# Mutating a minibinder against an HxlR-type helix-turn-helix protein

The site on this target, an HTH hxlR-type domain-containing protein from Bacteria candidate phyla, mixes acidic and basic side chains with exposed backbone and small nonpolar patches. A binder has to cover the nonpolar surface while accommodating the polar groups beside it. All structures and binding effects described here come from computation rather than experiment.

Target sequence: MPKHYGQPCPVAKSLELVGERWTLLVVRDLLAGPRRFQDLQTSLPGIAPNILSERIKRMEEHGLVAPRLYSDHPPRAEYALTDKGRELGLVVGALAQWGAHHVYPQHALVHEDCGHAVKLVYFCPECSRRVRGEGVKLARAPRRRRARQPSRSSATVTKS

Starting binder sequence: QYMGFGASLVLAMLEPYMTDADKRELARIKREYRAAKDDPAAQRRLYDQLNRLRNRAHRRRRAQ

The 64-residue binder starts with helix 1 against the target's R28, G93 and L109, and helix 3 running from the target's E78 past the G33–R35 loop to P45. Each mutant is built on the running best and compared with it.

## L9M and A12R

In binder helix 1, L9 grazes the target's R28, V92 and A96, and A12 lightly touches target H107. The double mutant is predicted to weaken binding. M9 settles against R28 and V92, and R12 against H107, so closer contact alone is evidently not enough. Neither mutation can be blamed separately.

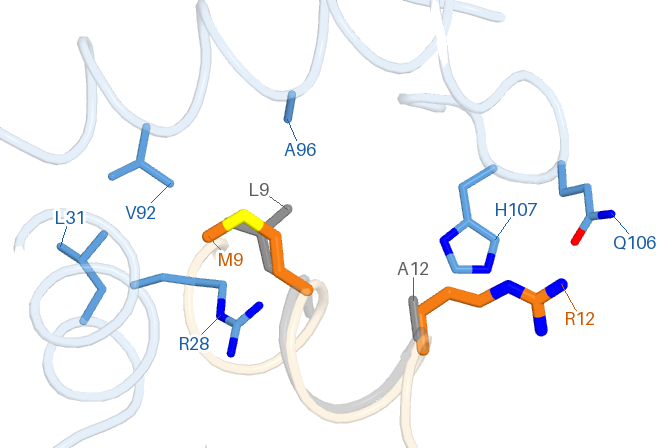
L9M and A12R near target R28, V92, A96 and H107, with old side chains gray, new ones orange and target residues blue. The close-ups each come from a single predicted structure, whose polar contacts are dashed; some don't hold up in repeat predictions, and the text doesn't count them.

## Y47W

Y47, in binder helix 3, lies on the target's G33 and P34 and hydrogen-bonds to their backbone. With tryptophan here, the mutant underperforms in silico. W47 reaches target A32 as well, and binder R54 gains a hydrogen bond to the A32 backbone, but the tyrosine's hydrogen bonding is gone, which may be the cost.

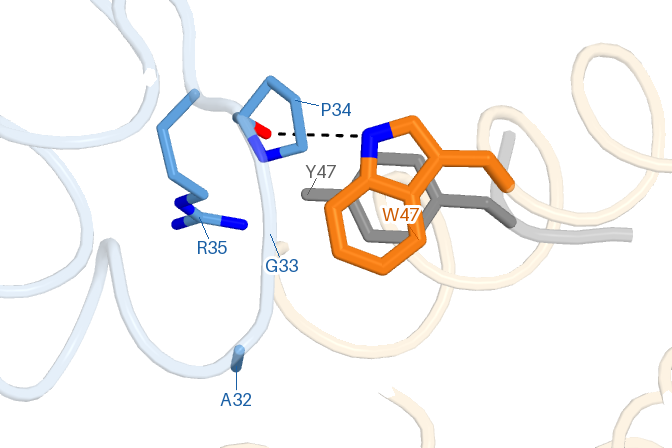
Y47W beside target A32, G33, P34 and R35.

## Y47W and R54M

The same mutation of the loop-bound Y47 is paired with one at binder R54, which rests against the like-charged target R35. Together they are predicted to boost binding, and this mutant becomes the running best.

W47 now covers target A32 through R35 and hydrogen-bonds to the P34 backbone, while M54 only brushes R35. Binder M3 gains a backbone hydrogen bond with target A32, although binder Y2 loses target G33 and binder N55 loses its bond to R35. Comparison with Y47W alone shows that R54M helps when tryptophan is present, probably by removing repulsion and letting the ring settle.

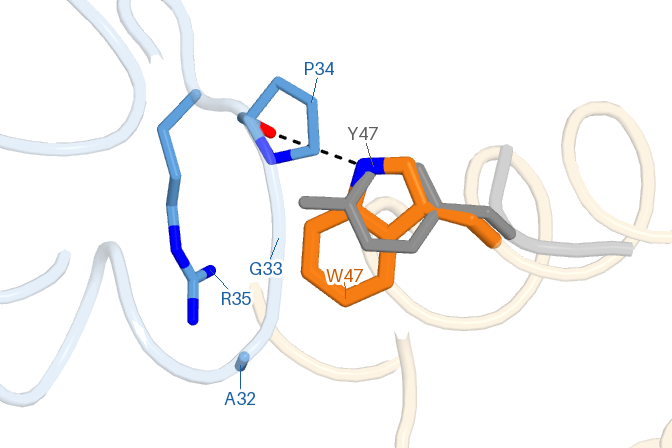
Y47W in the double mutant, with target A32, G33, P34 and R35.

## M54F

Binder M54 has only a glancing contact with target R35. Phenylalanine leaves predicted binding about the same, and methionine stays. F54 merely skims target A32 and R35, suggesting that losing the positive charge matters more here than adding nonpolar bulk.

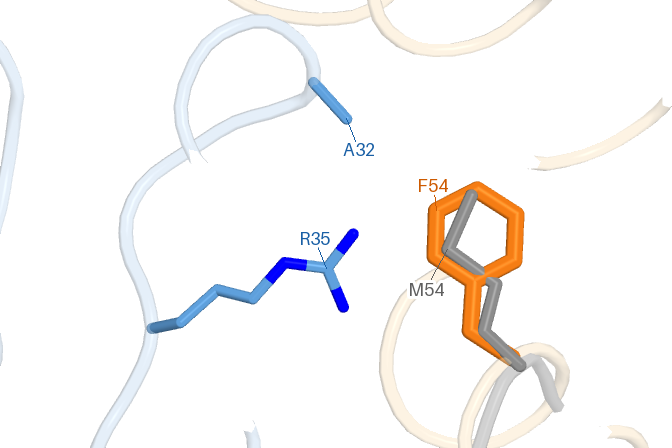
M54F near target A32 and R35.

## A7V and R62T

A7 in binder helix 1 just reaches target A32, while R62 at the end of helix 3 lies against target T42 and P45. The pair makes no appreciable difference in silico and is not kept. V7 sits more firmly on A32, and T62 holds only P45, so small gains and losses may cancel.

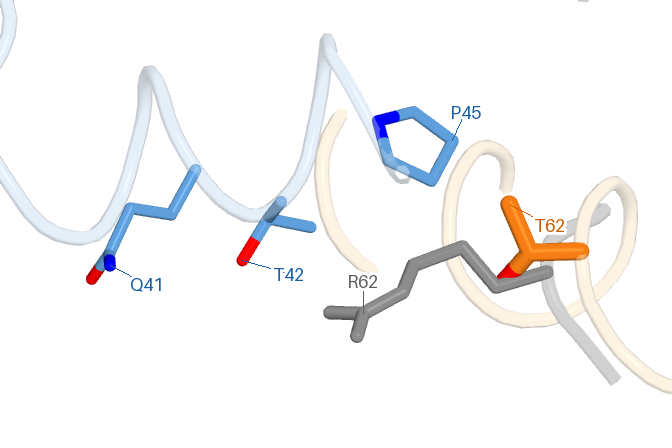
R62T beside target Q41, T42 and P45.

## P16E and W47R

Binder P16 sits in a loop with no lasting target contact, whereas W47 covers the target's A32–R35 stretch. This mutant is predicted to diminish binding sharply. E16 also stays clear of the target. R47 forms a salt bridge with target E78 but retains only P34 from the loop, and binder N51 loses its hydrogen bond to target D39. Loss of the aromatic cover is the likelier cause.

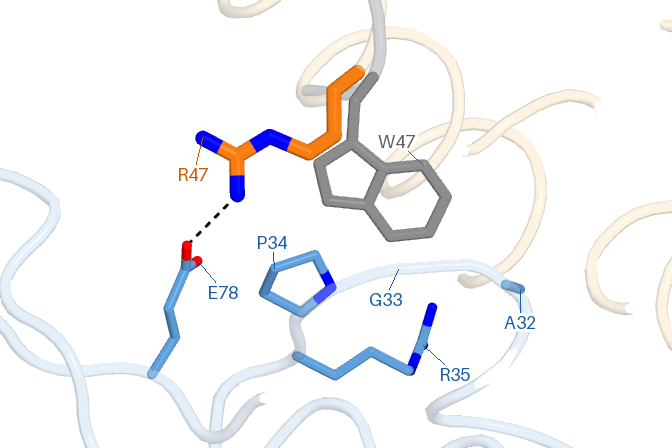
W47R with target A32 through R35 and E78.

## F5S and R61L

F5 in binder helix 1 rests on target G93 and L109. R61 in helix 3 hydrogen-bonds to the target's S43 backbone and touches P45. Replacing both is predicted to weaken binding.

S5 only grazes target L31, and L61 has no stable contact. Binder L9 and A12 also come off target R28 and H107, despite a new salt bridge from binder K30 to target E112. The phenyl ring may be what seats helix 1, though F5S is not tested alone.

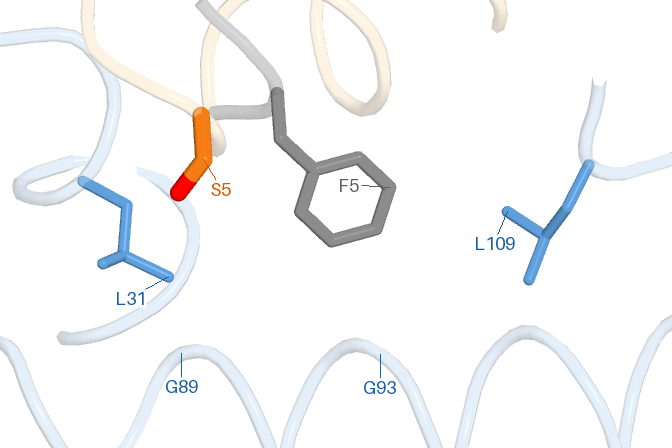
F5S near target L31, G89, G93 and L109.

## A7V and R61A

Binder A7 lightly touches target A32, and binder R61 contacts the target's S43 backbone and P45. In silico, the mutant performs about as well as the running best, which stands. V7 again meets A32, while A61 loses touch with the target. The arginine's hydrogen bond seems dispensable, unless valine offsets its loss.

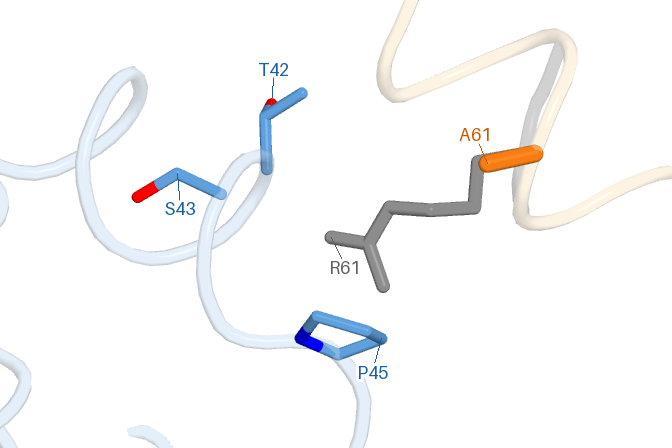
R61A near target T42, S43 and P45.

## R62K

Binder R62 lies along target T42 and P45. Predicted binding is essentially unchanged with lysine, which is not adopted. K62 keeps only the P45 contact, so the guanidinium group appears to contribute little.

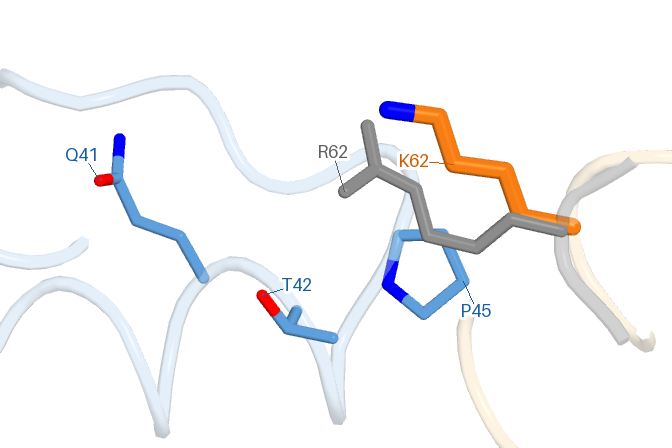
R62K beside target Q41, T42 and P45.

## R62N

Here binder R62, resting on target T42 and P45, gives way to a short amide. The mutation is predicted to strengthen binding and joins Y47W and R54M in the running best. N62 stays on P45 and hydrogen-bonds to the T42 backbone. Its length and geometry probably suit the exposed backbone at the end of this target helix, since arginine, lysine and threonine make no such bond.

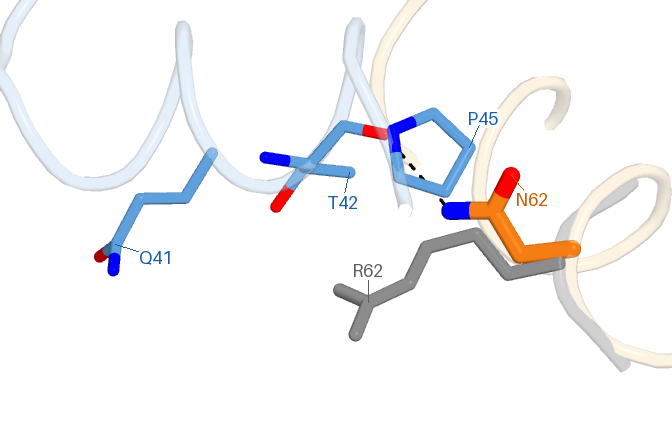
R62N beside target Q41, T42 and P45.

## A12G and K30L

Binder A12 now sits against target H107, and K30 in binder helix 2 is in marginal contact with target E112. The mutant underperforms in silico. G12 makes a backbone hydrogen bond to H107, and L30 makes no persistent contact. Binder A7 and M13 gain contact with target A32 and R28, but binder F5 leaves target L109 and binder L9 leaves R28. Glycine may loosen helix 1, although K30L could also contribute.

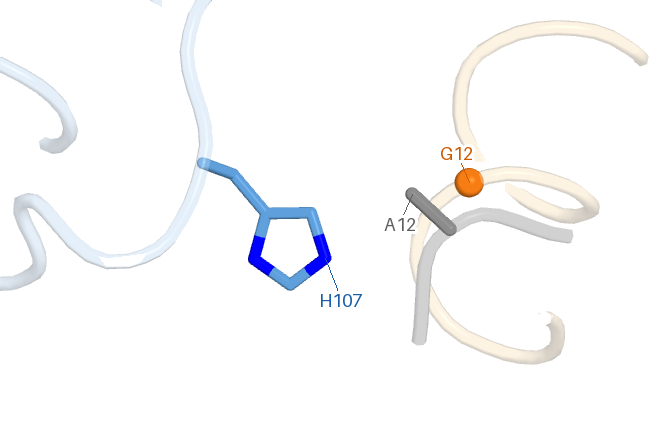
A12G next to target H107.

## L9Y and N62V

Binder L9 leans on target R28, and binder N62 touches target P45 while bonding to the T42 backbone. The combination is predicted to weaken binding severely. Y9 spreads over target R28, V92 and L109, while binder F5 loses L109 and binder W47 loses target R35. V62 keeps P45, but its side chain cannot hydrogen-bond. Crowding in helix 1 and the missing bond may both count.

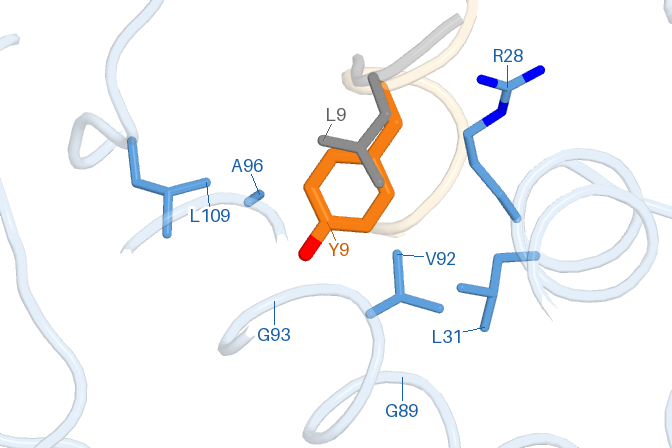
L9Y among target R28, L31, V92, G93 and L109.

## L9Y and R61M

Binder L9, on target R28, is mutated along with binder R61, which bonds to the target's S43 backbone. Together these mutations are predicted to diminish binding. Y9 contacts target R28, V92 and A96, and M61 has no steady partner. Because the mutant carrying R61A holds level, suspicion falls mainly on the tyrosine's bulk.

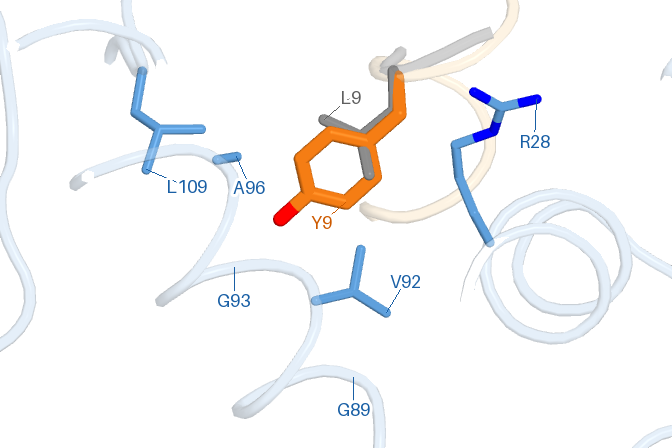
L9Y among target R28, V92, G93, A96 and L109.

## Y2H and M13W

Y2, near the binder's N-terminus, lies on target P34, and M13 in helix 1 brushes target R28 and H107. This mutant underperforms by a wide margin in silico. H2 has no lasting contact, W13 presses on R28, and binder M3 loses its backbone bond to target A32. The N-terminus may be dislodged or the tryptophan too large, but the pair cannot be separated.

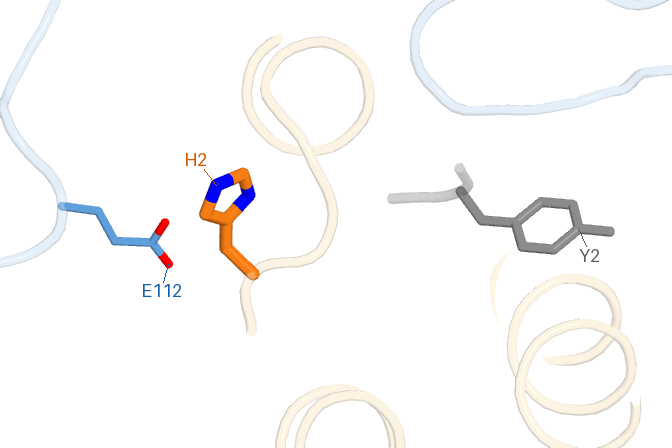
Y2H with target E112, the old binder overlaid on the new pose.

## W47R

Binder W47 spans target A32 through R35 and bonds to the P34 backbone. On its own, arginine is predicted to diminish binding greatly. R47 keeps some contact with P34 and pairs with target E78, but also approaches the like-charged target R68. The salt bridge apparently cannot replace a broad ring over the loop, and this mutation could account for the earlier result with P16E.

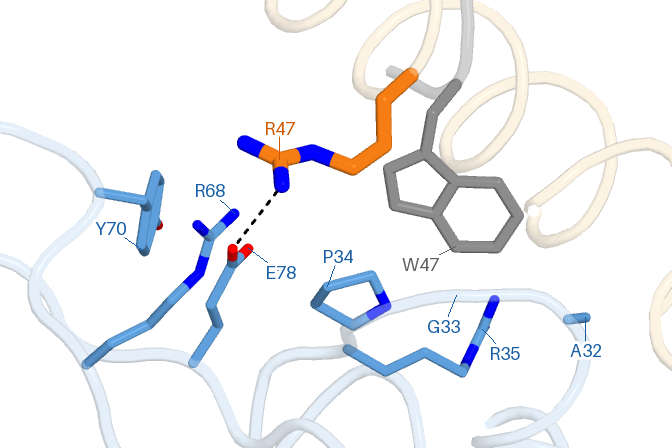
W47R with target A32 through R35, R68, Y70 and E78.

## R44L

R44 in binder helix 3 forms a salt bridge with target E78, close to target R68. Leucine is predicted to weaken binding. L44 makes no stable contact, which suggests that the salt bridge is worth more than any repulsion from R68 costs.

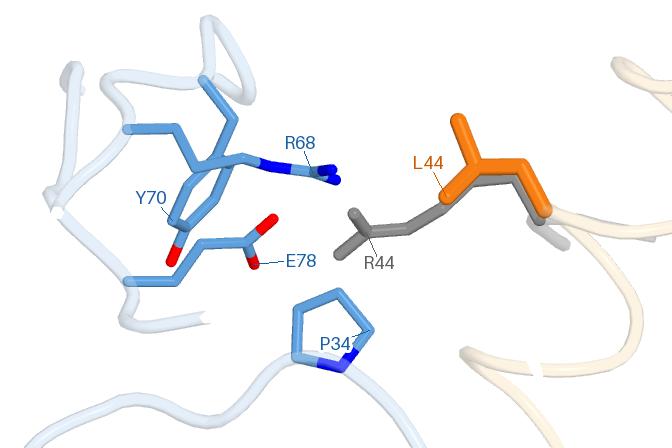
R44L near target P34, R68, Y70 and E78.

## A7M

Binder A7 only skims target A32. The methionine mutant underperforms in silico. M7 lies against A32, but binder Y2 comes off target P34, so the long side chain may push the N-terminus aside. Binder M3 also loses its bond to A32, though that happens in the neutral valine mutants too.

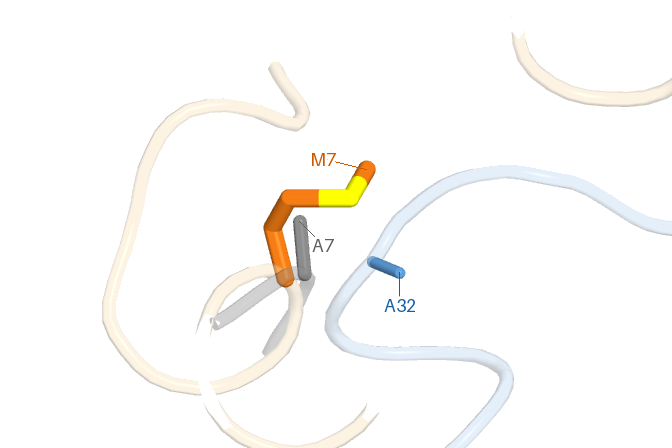
A7M next to target A32.

## L9W

Binder L9 rests on target R28. A large drop in binding is predicted with tryptophan. W9 moves onto target V92 and G93, while binder F5 loses G93 and binder Y2 and M3 lose their hold on the target's loop. The indole probably competes with F5 for space, consistent with the losses in every mutant that enlarges this position.

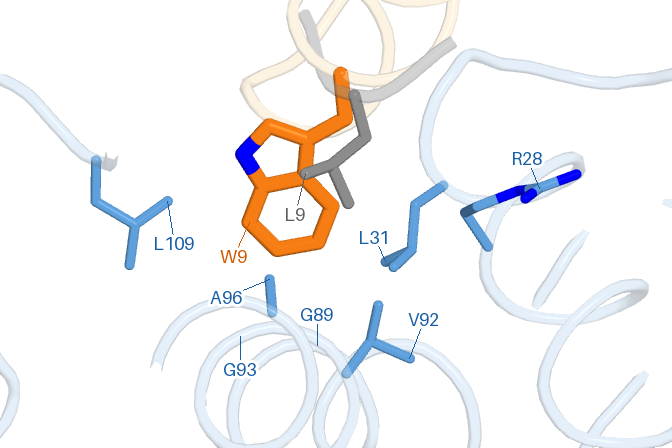
L9W among target R28, L31, V92, G93 and L109.

## N51Q

N51, midway along binder helix 3, hydrogen-bonds to target R35 and D39. Lengthening it by a methylene is predicted to diminish binding. Q51 touches D39 without hydrogen-bonding to either residue, presumably because its amide overshoots them.

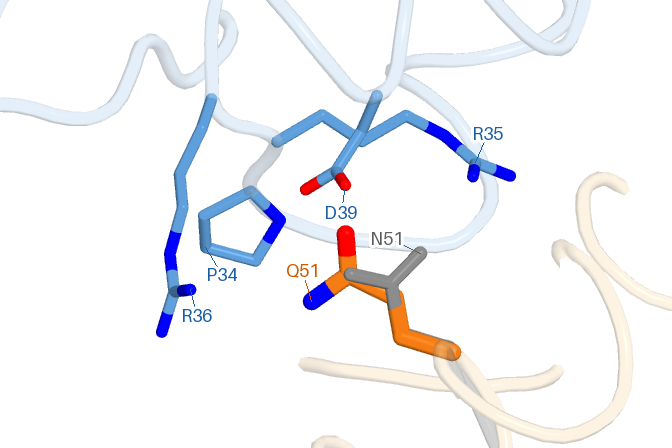
N51Q near target P34, R35, R36 and D39.

## The overall best design

The best design carries Y47W, R54M and R62N. It far outperforms the start in silico, and its interface is modelled with confidence.

Final binder sequence: QYMGFGASLVLAMLEPYMTDADKRELARIKREYRAAKDDPAAQRRLWDQLNRLMNRAHRRRNAQ

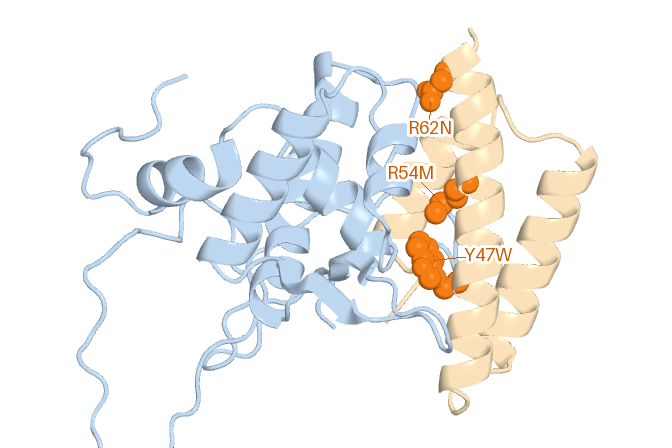
The final complex, with the target pale blue, the binder pale orange and side chains that differ from the start as orange spheres.

## What this target wants from a binder

The predictions favor an interface carried by binder helix 3. Position 47 needs an aromatic ring over the target's G33–P34 loop, with tryptophan favored when position 54 is uncharged and nonpolar beside target R35. Arginine suits position 44, opposite target E78. Short amides suit position 51, bridging target R35 and D39, and position 62, at the target's T42 backbone. Binder N55 and H58 also contact the target but are untested, while R61 seems replaceable.

Along helix 1 and the N-terminus, the predictions favor keeping binder F5 on target G93 and L109, leucine at 9, alanine at 12 and Y2 on target P34, although much of this rests on paired mutations. They argue against bulkier side chains at 9, a long one at 7, arginine at 47, a positive charge at 54 alongside W47, and a longer amide at 51.